Designing an antibody Fv against a RelE/ParE family toxin

The starting design is an antibody Fv set against a type II toxin-antitoxin system RelE/ParE family toxin from Cyclobacteriaceae.

Target: MGKPEIIWDVKARNSLKKQIDHIKKDSLQAAEKIRDDIFDILDDLPANPLKFPSDKFKTDNDGNSRAFEKHGLRIAYLVSESYIKILRVRHVKQEPQQY

Starting design: VH: QVQLVQSGAEVKKPGASVKVSCKASGYTSKLRNISWVRQAPGQGLEWMGVIYKSGSTEYAQKLQGRVTMTTDTSTSTAYMELRSLRSDDTAVYYCARRLVGGLDVWGQGTTVTVSS VL: DIQMTQSPSSLSASVGDRVTITCRASEDIYFSLSWYQQKPGKAPKLLIYADDILQTGVPSRFSGSGSGTDFTLTISSLQPEDFATYYCQQLLKYWTFGQGTKLEIK

Folding the sequences together gives this model.
Amino acid sequence: MGKPEIIWDVKARNSLKKQIDHIKKDSLQAAEKIRDDIFDILDDLPANPLKFPSDKFKTDNDGNSRAFEKHGLRIAYLVSESYIKILRVRHVKQEPQQY
Amino acid sequence: QVQLVQSGAEVKKPGASVKVSCKASGYTSKLRNISWVRQAPGQGLEWMGVIYKSGSTEYAQKLQGRVTMTTDTSTSTAYMELRSLRSDDTAVYYCARRLVGGLDVWGQGTTVTVSS
Amino acid sequence: DIQMTQSPSSLSASVGDRVTITCRASEDIYFSLSWYQQKPGKAPKLLIYADDILQTGVPSRFSGSGSGTDFTLTISSLQPEDFATYYCQQLLKYWTFGQGTKLEIK
């Protein structure tokens, strides 16, 4: 009966924290808004896990590796039966890597 | 910033029902996932359930069948109704929002006393 | 249900002490642990989320550590306003709380 829960790859969690902490040095208000907007998207995700497109940077993607962009960050996630796992967070200006 | 303001204290008899409201106000009045948590006198926190932005609910197993959580998005208000009240339902009832990975905003609490 | 077990249930400490409180989950909770502080008559206040991320406005003397099933809240130099009850909570499934740890002045 329950929706799939959000879980985090450790690199993805640390990358998001690093991005938010960097923005916080210049503006606490901006950092909080960006954080809140990203988590708002994530809170809606379990109700429609395939809402965002397949991640073109995932090799051998079966359609379950998805990604969205917000505030210059790209967030990639994997859909499974029990969990949605956040795999990567990167700034969109960083050179994309296959994974 | 964001505040959750709950309805006032209630005194009920066993077998009655109580419905507690939780209104989002302040900087943004947008409701998010709202969890309900209660605390009996001198006791720890007990998670009761959550209503998601979608309208879906999850309830603590021991309360299944006795609790209903709803929202009214037009008024940014969440509701928790607990039926067939017993004296051990006497507690402070909190609503709390989850936006980050925890319950980051809490209401002030609503005391519900169930006595004969 | 995922059980959350806190230790100790209470402790006494003096201002300036380093205090640790532990929380154990009955299974892996995947970065879903939060810590709360509650003072008498008040709603709980979020201190730490996602195991070790400090909530905005919380003093840096508070820190979280651990992962998977074993977690620790540390207060590095106890202040008078830190005497309270502390709760851990998992937000993976059915969002259960630990039983609480009451931190009292010695």

Residues are numbered sequentially along each chain, not by an antibody convention. All structures and binding effects here are computed, and only experiments could confirm them.

The heavy chain meets an acidic stretch of target helix, with its Arg32, Lys53 and Arg98 forming salt bridges to target Asp40, Asp44 and Asp43, respectively. Light-chain Tyr30 and Phe31 cover the target from Ile7 to Arg13, and light-chain Asp52 pairs with that arginine. Each variant is made from, and compared with, the working design, meaning the best so far.

1. Q: What follows from heavy-chain E58K with light-chain D52W and L92W? A: Predicted binding is much weaker. Light-chain Asp52 pairs with target Arg13, and tryptophan cannot replace that charge. Light-chain Leu92, which rests against target Glu5, becomes far bulkier, while heavy-chain position 58 turns positive near target Lys3. Any of these could hurt, but the variant has no reliable pose to show which does.

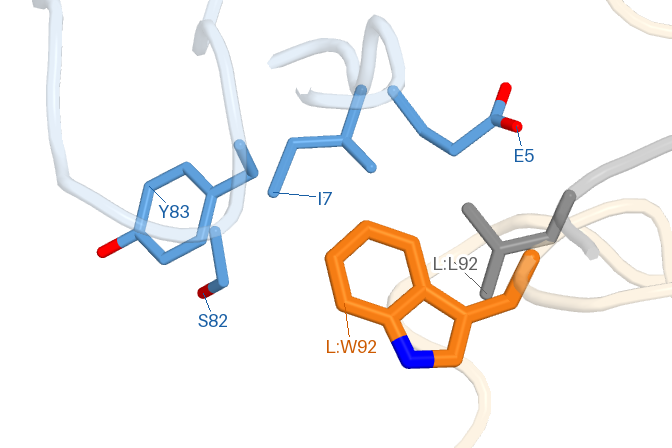
Light-chain L92W near target Glu5, Ile7, Ser82 and Tyr83, with the old side chain gray, the new one orange and target residues blue. Dashes in these pictures mark polar contacts in a single prediction; the description keeps to bonds found in a majority of the models.

2. Q: How do heavy-chain S56D and R98P affect the complex? A: They are predicted to destabilize it greatly. Heavy-chain Ser56 only grazes target Lys3, but Arg98 in CDR-H3 forms a salt bridge with target Asp43. Proline removes that charge and restricts the loop's backbone, a plausible cause, although the model cannot place this variant with confidence.

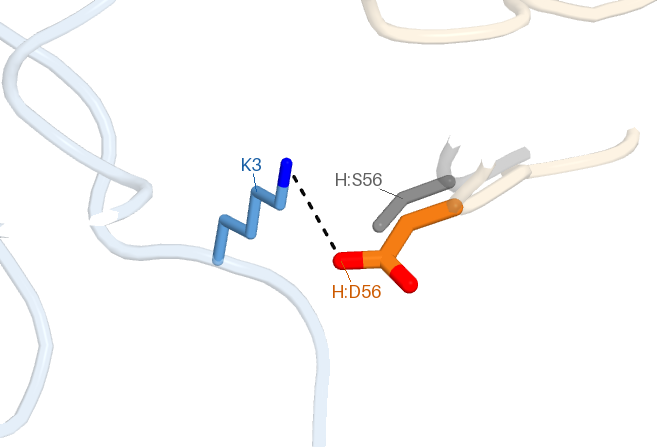
Heavy-chain S56D near target Lys3.

3. Q: What happens with heavy-chain L99S and G101D plus light-chain Y30H and T56M? A: Predicted binding weakens. Serine offers less surface than heavy-chain Leu99, which lies against target Asp36 and Asp40, and the new aspartate puts charge near target Phe39. Light-chain Tyr30 contacts target Ile7, and light-chain Thr56 makes a hydrogen bond to target Glu32 that methionine's side chain cannot reproduce. With no dependable pose, these remain possible explanations.

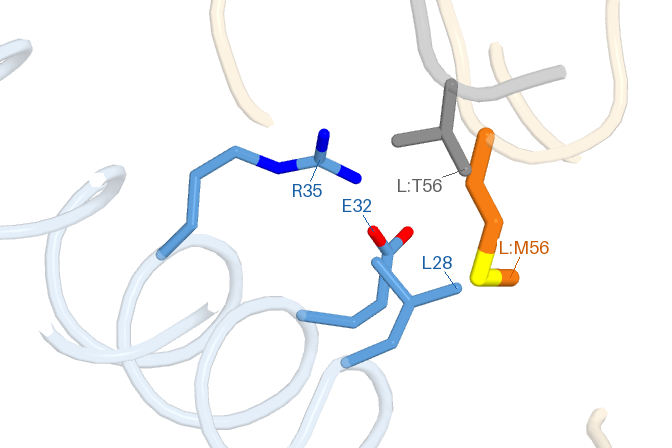
Light-chain T56M near target Leu28, Glu32 and Arg35.

4. Q: What is the effect of heavy-chain L99R and G101I with light-chain L91S? A: Predicted binding is stronger. Where leucine only packed, heavy-chain Arg99 forms salt bridges with target Asp40 and Asp43, hydrogen-bonds to the Asp36 backbone and leans on Phe39. Heavy-chain Ile101 also packs against target Phe39, which glycine hardly reached. Heavy-chain Arg98 switches from target Asp43 to Glu5, while light-chain Ser91 makes little contact. Matching charge to the acidic helix and covering its exposed ring probably both help, though neither is tested alone. This becomes the working design.

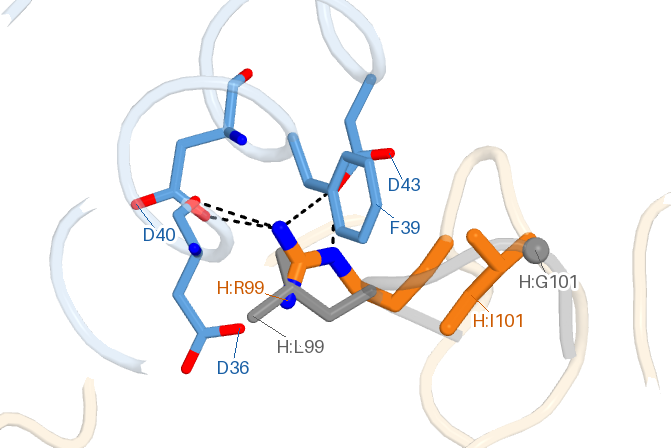
Heavy-chain L99R and G101I with target Asp36, Phe39, Asp40 and Asp43.

5. Q: How does the design respond to heavy-chain Y52T with light-chain D52T and I53V? A: Predicted binding falls sharply. Smaller side chains replace heavy-chain Tyr52, which lies against target Lys3, and light-chain Ile53, which lies against target Arg13. No trustworthy pose emerges. As in variant 1, light-chain Asp52 is gone, suggesting that its salt bridge with target Arg13 matters, though both variants carry other mutations.

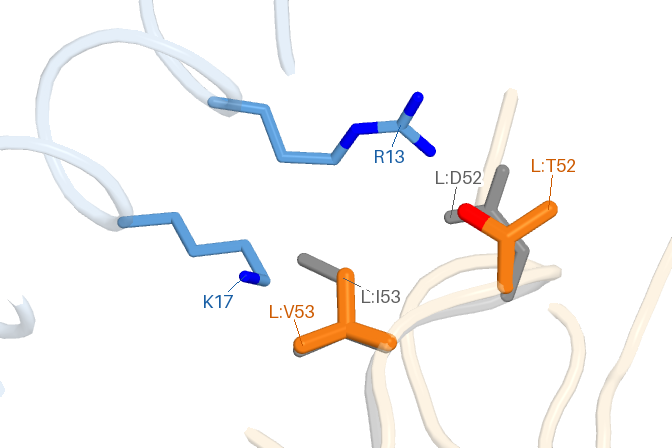
Light-chain I53V and D52T near target Arg13 and Lys17, with the variant laid onto the earlier design's pose.

6. Q: What do heavy-chain R32K and Y52S do? A: The pair is predicted to destabilize the complex. Arg32 in CDR-H1 bridges target Asp40 and Asp44 and hydrogen-bonds to the Asp40 backbone, whereas lysine keeps only the Asp40 salt bridge. Serine in CDR-H2 loses the tyrosine's packing on target Lys3. Either loss could account for the result.

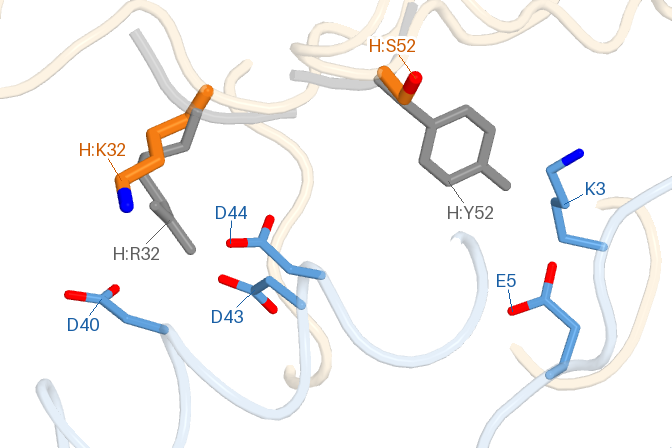
Heavy-chain R32K and Y52S with target Lys3, Glu5, Asp40, Asp43 and Asp44.

7. Q: What comes of heavy-chain Y52M and R99H? A: Weaker binding is predicted. Heavy-chain His99 packs against target Asp36 and Phe39 but, being shorter and mostly neutral, loses arginine's salt bridges to Asp40 and Asp43. Heavy-chain Met52 gives up the contact with target Lys3. A new salt bridge from heavy-chain Arg97 to target Asp36 apparently does not compensate.

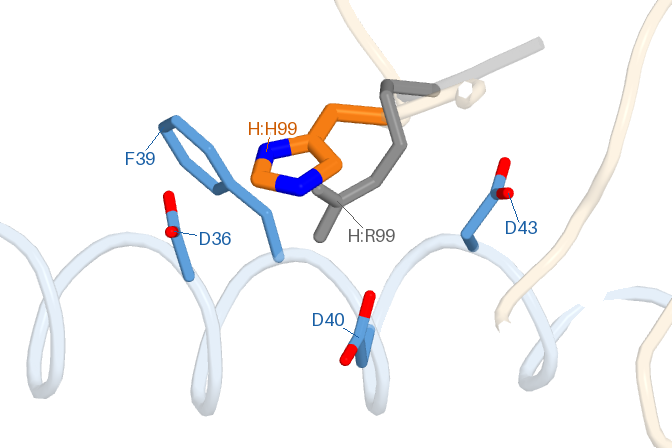
Heavy-chain R99H with target Asp36, Phe39, Asp40 and Asp43.

8. Q: How does heavy-chain E58Y fare alongside light-chain Y30H and I53F? A: The combination is predicted to stabilize the complex. Heavy-chain Tyr58 keeps glutamate's contacts with target Gly2 and the Lys3 backbone without placing a negative charge beside Glu5. Light-chain Phe53 extends isoleucine's contact with target Arg13 to Leu16, Lys17 and Phe39, and light-chain His30 still touches target Ile7. Light-chain Tyr49 and the Leu54 backbone gain hydrogen bonds to target Arg35. Less repulsion and broader packing may both contribute, and all three mutations carry forward.

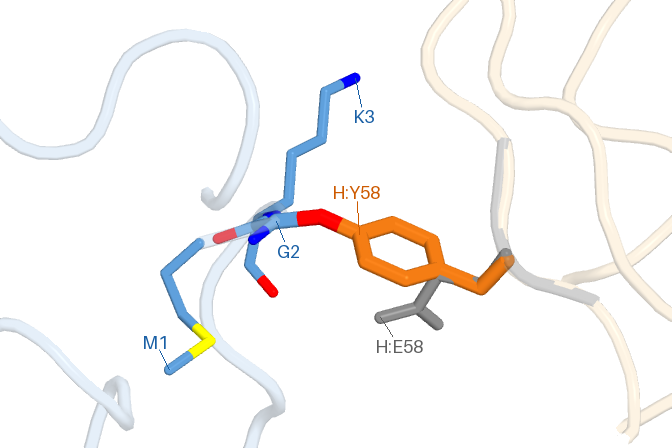
Heavy-chain E58Y near target Met1, Gly2 and Lys3, with the old binder laid onto the new pose.

9. Q: What changes with light-chain Y49D, A50M and L92F? A: Predicted binding is weaker. Light-chain Tyr49, a framework residue, hydrogen-bonds to target Arg35 and packs on Arg35 and Phe39. Aspartate might seem a natural partner for arginine, but it makes no lasting contact, probably because it is too short. Light-chain Met50 trades a backbone hydrogen bond to target Arg13 for packing on Trp8 and Arg13, and light-chain Phe92 meets target Ile7. These additions do not seem to offset the losses.

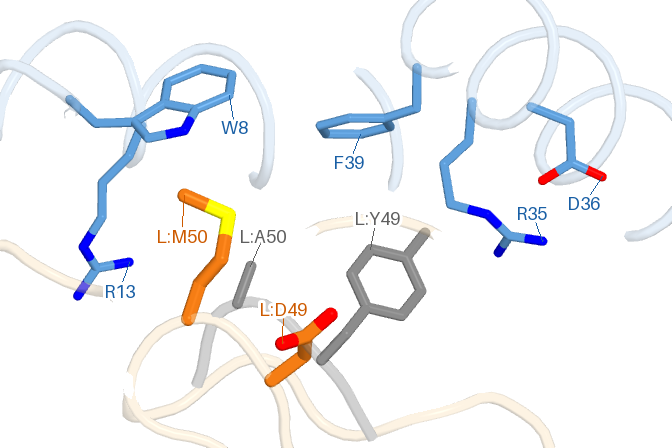
Light-chain A50M and Y49D with target Trp8, Arg13, Arg35, Asp36 and Phe39.

10. Q: Where do heavy-chain Y58E and light-chain F31L, F53I and Y94Q leave the design? A: Predicted binding is essentially unchanged, and the working design stays. Light-chain Leu31 covers target Trp8, Val10 and Arg13 as phenylalanine does, and light-chain position 94 has no regular contact in either form. Heavy-chain Glu58 again sits near the like charge of target Glu5, and light-chain Ile53 loses target Leu16 and Phe39. Heavy-chain Arg99 gains contacts, but it is unclear why undoing two of the mutations from variant 8 costs so little.

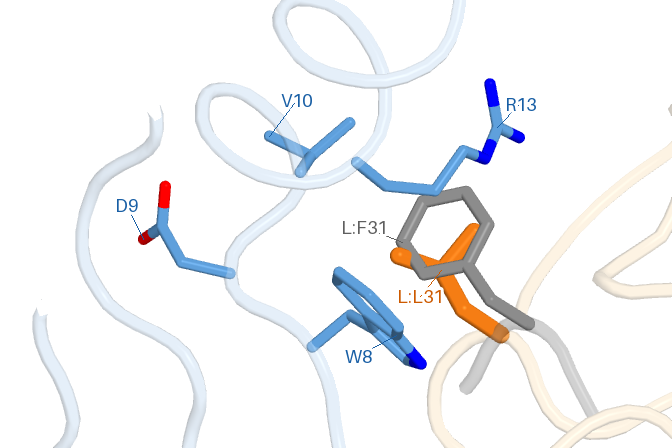
Light-chain F31L with target Trp8, Asp9, Val10 and Arg13.

11. Q: What results from light-chain L54E and S91Y? A: The complex is predicted to be less stable. Light-chain Glu54 keeps the backbone hydrogen bond to target Arg35 and adds a salt bridge to Lys24, while light-chain Tyr91 loses only serine's faint contact with target Glu5. The contacts do not explain the decline.

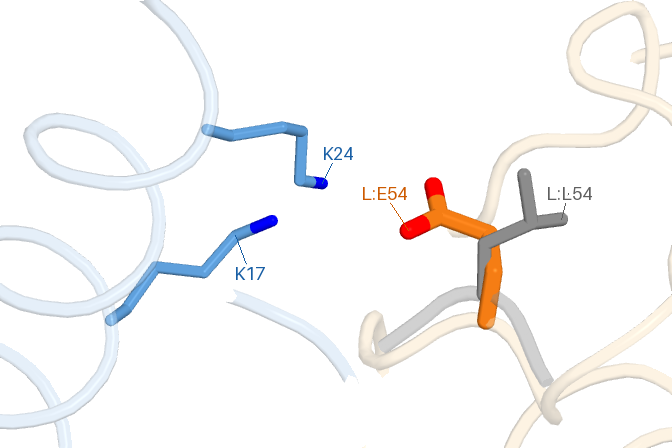
Light-chain L54E near target Lys17 and Lys24.

12. Q: How do light-chain F31T, F53E and K93Y change the interface? A: They weaken predicted binding. Light-chain Thr31 loses the packing on target Trp8 and Val10 and only brushes Arg13. Light-chain Glu53 gains a salt bridge with target Arg13 but gives up Leu16, Lys17 and Phe39. Light-chain Tyr93 adds little, and Tyr49 on that chain loses target Arg35 and Phe39. Since leucine and isoleucine are tolerated at light-chain positions 31 and 53, this patch seems to favor nonpolar cover over an extra charge pair.

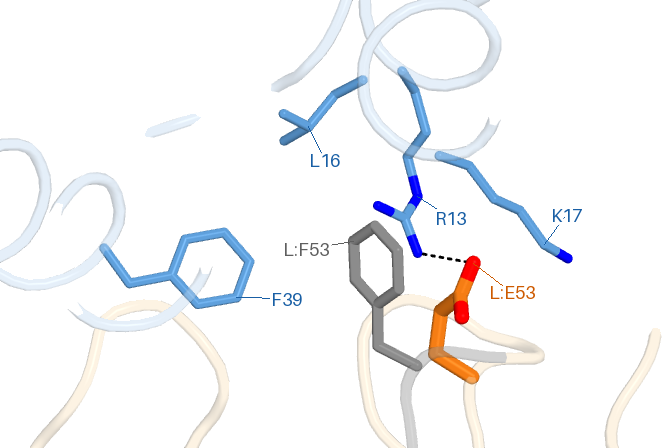
Light-chain F53E with target Arg13, Leu16, Lys17 and Phe39.

13. Q: What happens when heavy-chain R99Y accompanies light-chain Y49K? A: Predicted binding is far weaker, and the pose shifts. Heavy-chain Tyr99 lies against target Asp36 and Asp40 but cannot make arginine's salt bridges. Light-chain Lys49 pairs with target Asp36, yet it brings positive charge close to Arg35, which tyrosine held by a hydrogen bond and packing. The poorer charge match at both sites is a likely cause.

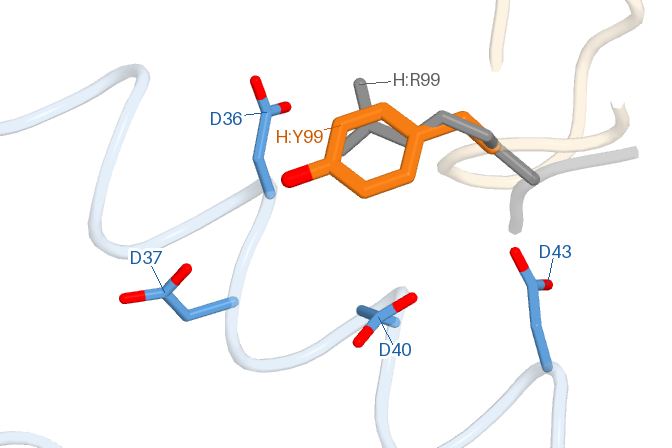
Heavy-chain R99Y with target Asp36, Asp37, Asp40 and Asp43, with the old binder laid onto the new pose.

14. Q: What is the outcome of heavy-chain R99L and I101G with light-chain F53I? A: These returns to the starting residues are predicted to destabilize the complex severely. The pose moves, heavy-chain Leu99 packs on target Asp36 and Phe39 without salt bridges, and heavy-chain Gly101 loses Phe39. Light-chain Ile53 keeps only target Lys17. Because F53I is tolerated in variant 10, the two CDR-H3 mutations are the likelier cause.

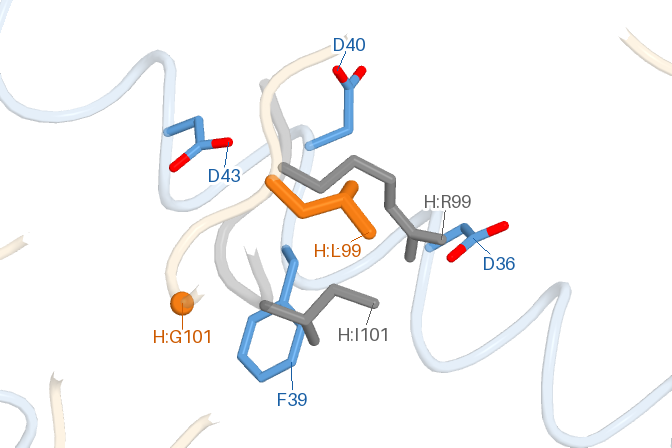
Heavy-chain R99L and I101G with target Asp36, Phe39, Asp40 and Asp43, with the old binder laid onto the new pose.

15. Q: What follows from heavy-chain R32Y and S54D? A: Predicted binding strengthens. Heavy-chain Tyr32 gives up arginine's salt bridge, by now with target Asp43, and makes no lasting contact. Heavy-chain Asp54 turns serine's glancing contact with target Lys3 into a salt bridge. Heavy-chain Tyr52 gains a hydrogen bond to the target's Lys3 backbone, heavy-chain Tyr58 reaches target Met1, and light-chain Trp95 hydrogen-bonds to target Glu5. A closer hold on the target's N-terminus probably outweighs the loss, which also suggests that Tyr52 is the costlier loss in variant 6. Both mutations enter the working design.

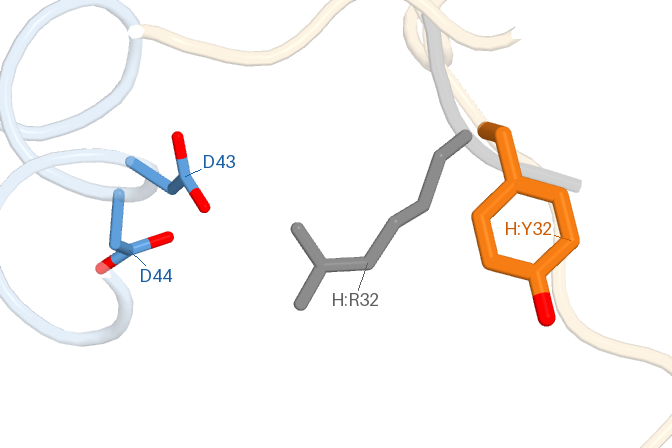
Heavy-chain R32Y near target Asp43 and Asp44.

16. Q: What is the effect of heavy-chain K53R with light-chain S32N, D51V and K93G? A: Stronger binding is predicted. Light-chain Asn32 hydrogen-bonds to the backbone of target Ile6, where the shorter serine had no regular contact. Heavy-chain Arg53 and light-chain Val51 and Gly93 only skim target Asp44, Arg13 and Glu5, respectively. Light-chain Phe53 gains target Ile20, while light-chain Phe31 loses target Trp8 and light-chain Thr56 loses a hydrogen bond to target Asp36. The new backbone bond is a plausible contributor, though it is not isolated. All four mutations are kept.

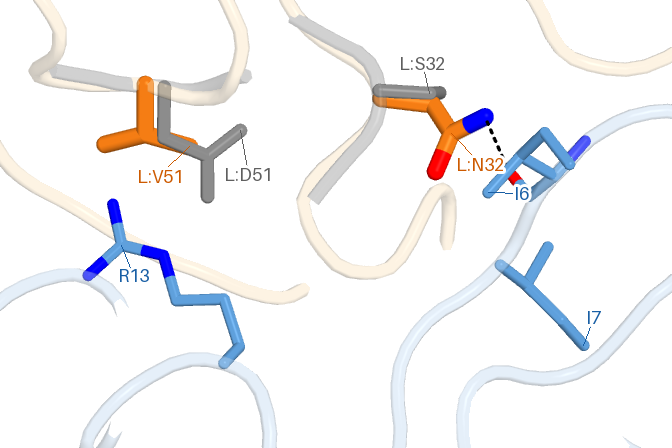
Light-chain S32N and D51V with target Ile6, Ile7 and Arg13.

Variant 16 is the best design overall, with a confidently modelled interface and much stronger predicted binding than the start. It combines the mutations of variants 4, 8, 15 and 16.

Final design: VH: QVQLVQSGAEVKKPGASVKVSCKASGYTSKLYNISWVRQAPGQGLEWMGVIYRDGSTYYAQKLQGRVTMTTDTSTSTAYMELRSLRSDDTAVYYCARRRVIGLDVWGQGTTVTVSS VL: DIQMTQSPSSLSASVGDRVTITCRASEDIHFNLSWYQQKPGKAPKLLIYAVDFLQTGVPSRFSGSGSGTDFTLTISSLQPEDFATYYCQQSLGYWTFGQGTKLEIK

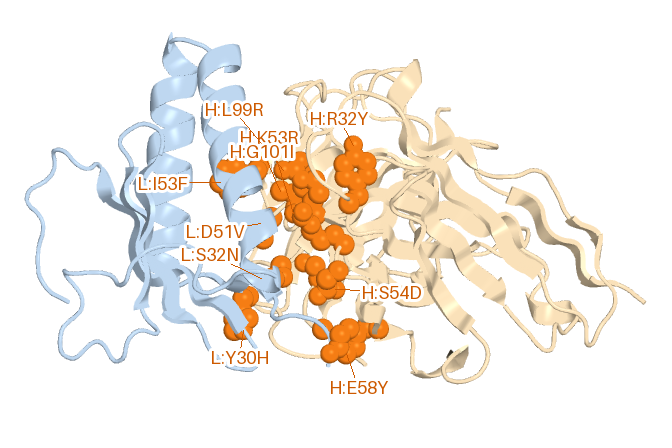
The whole final complex, with the target pale blue, the binder pale orange and side chains that differ from the start as orange spheres.

On the target's acidic helix, the predictions favor a long, positive side chain at heavy-chain position 99, where arginine reaches target Asp40 and Asp43, and a nonpolar one at heavy-chain 101 to cover target Phe39. At the target's N-terminus they favor heavy-chain Tyr52 and Asp54 around Lys3, with heavy-chain Arg98 and light-chain Trp95 meeting Glu5. Light-chain Asn32 supplies a hydrogen bond to the target's Ile6 backbone.

Around target Arg13, the favored pattern is an acid at light-chain position 52 with sizeable nonpolar residues at light-chain 31 and 53, while light-chain Tyr49 holds target Arg35 and Phe39. The predictions argue against removing the charge at heavy-chain 99 or light-chain 52, replacing heavy-chain Tyr52, making light-chain 31 and 53 polar, or putting a charged residue at light-chain 49. A new salt bridge alone does not ensure stronger predicted binding, and because every variant combines mutations, each of these preferences remains an inference.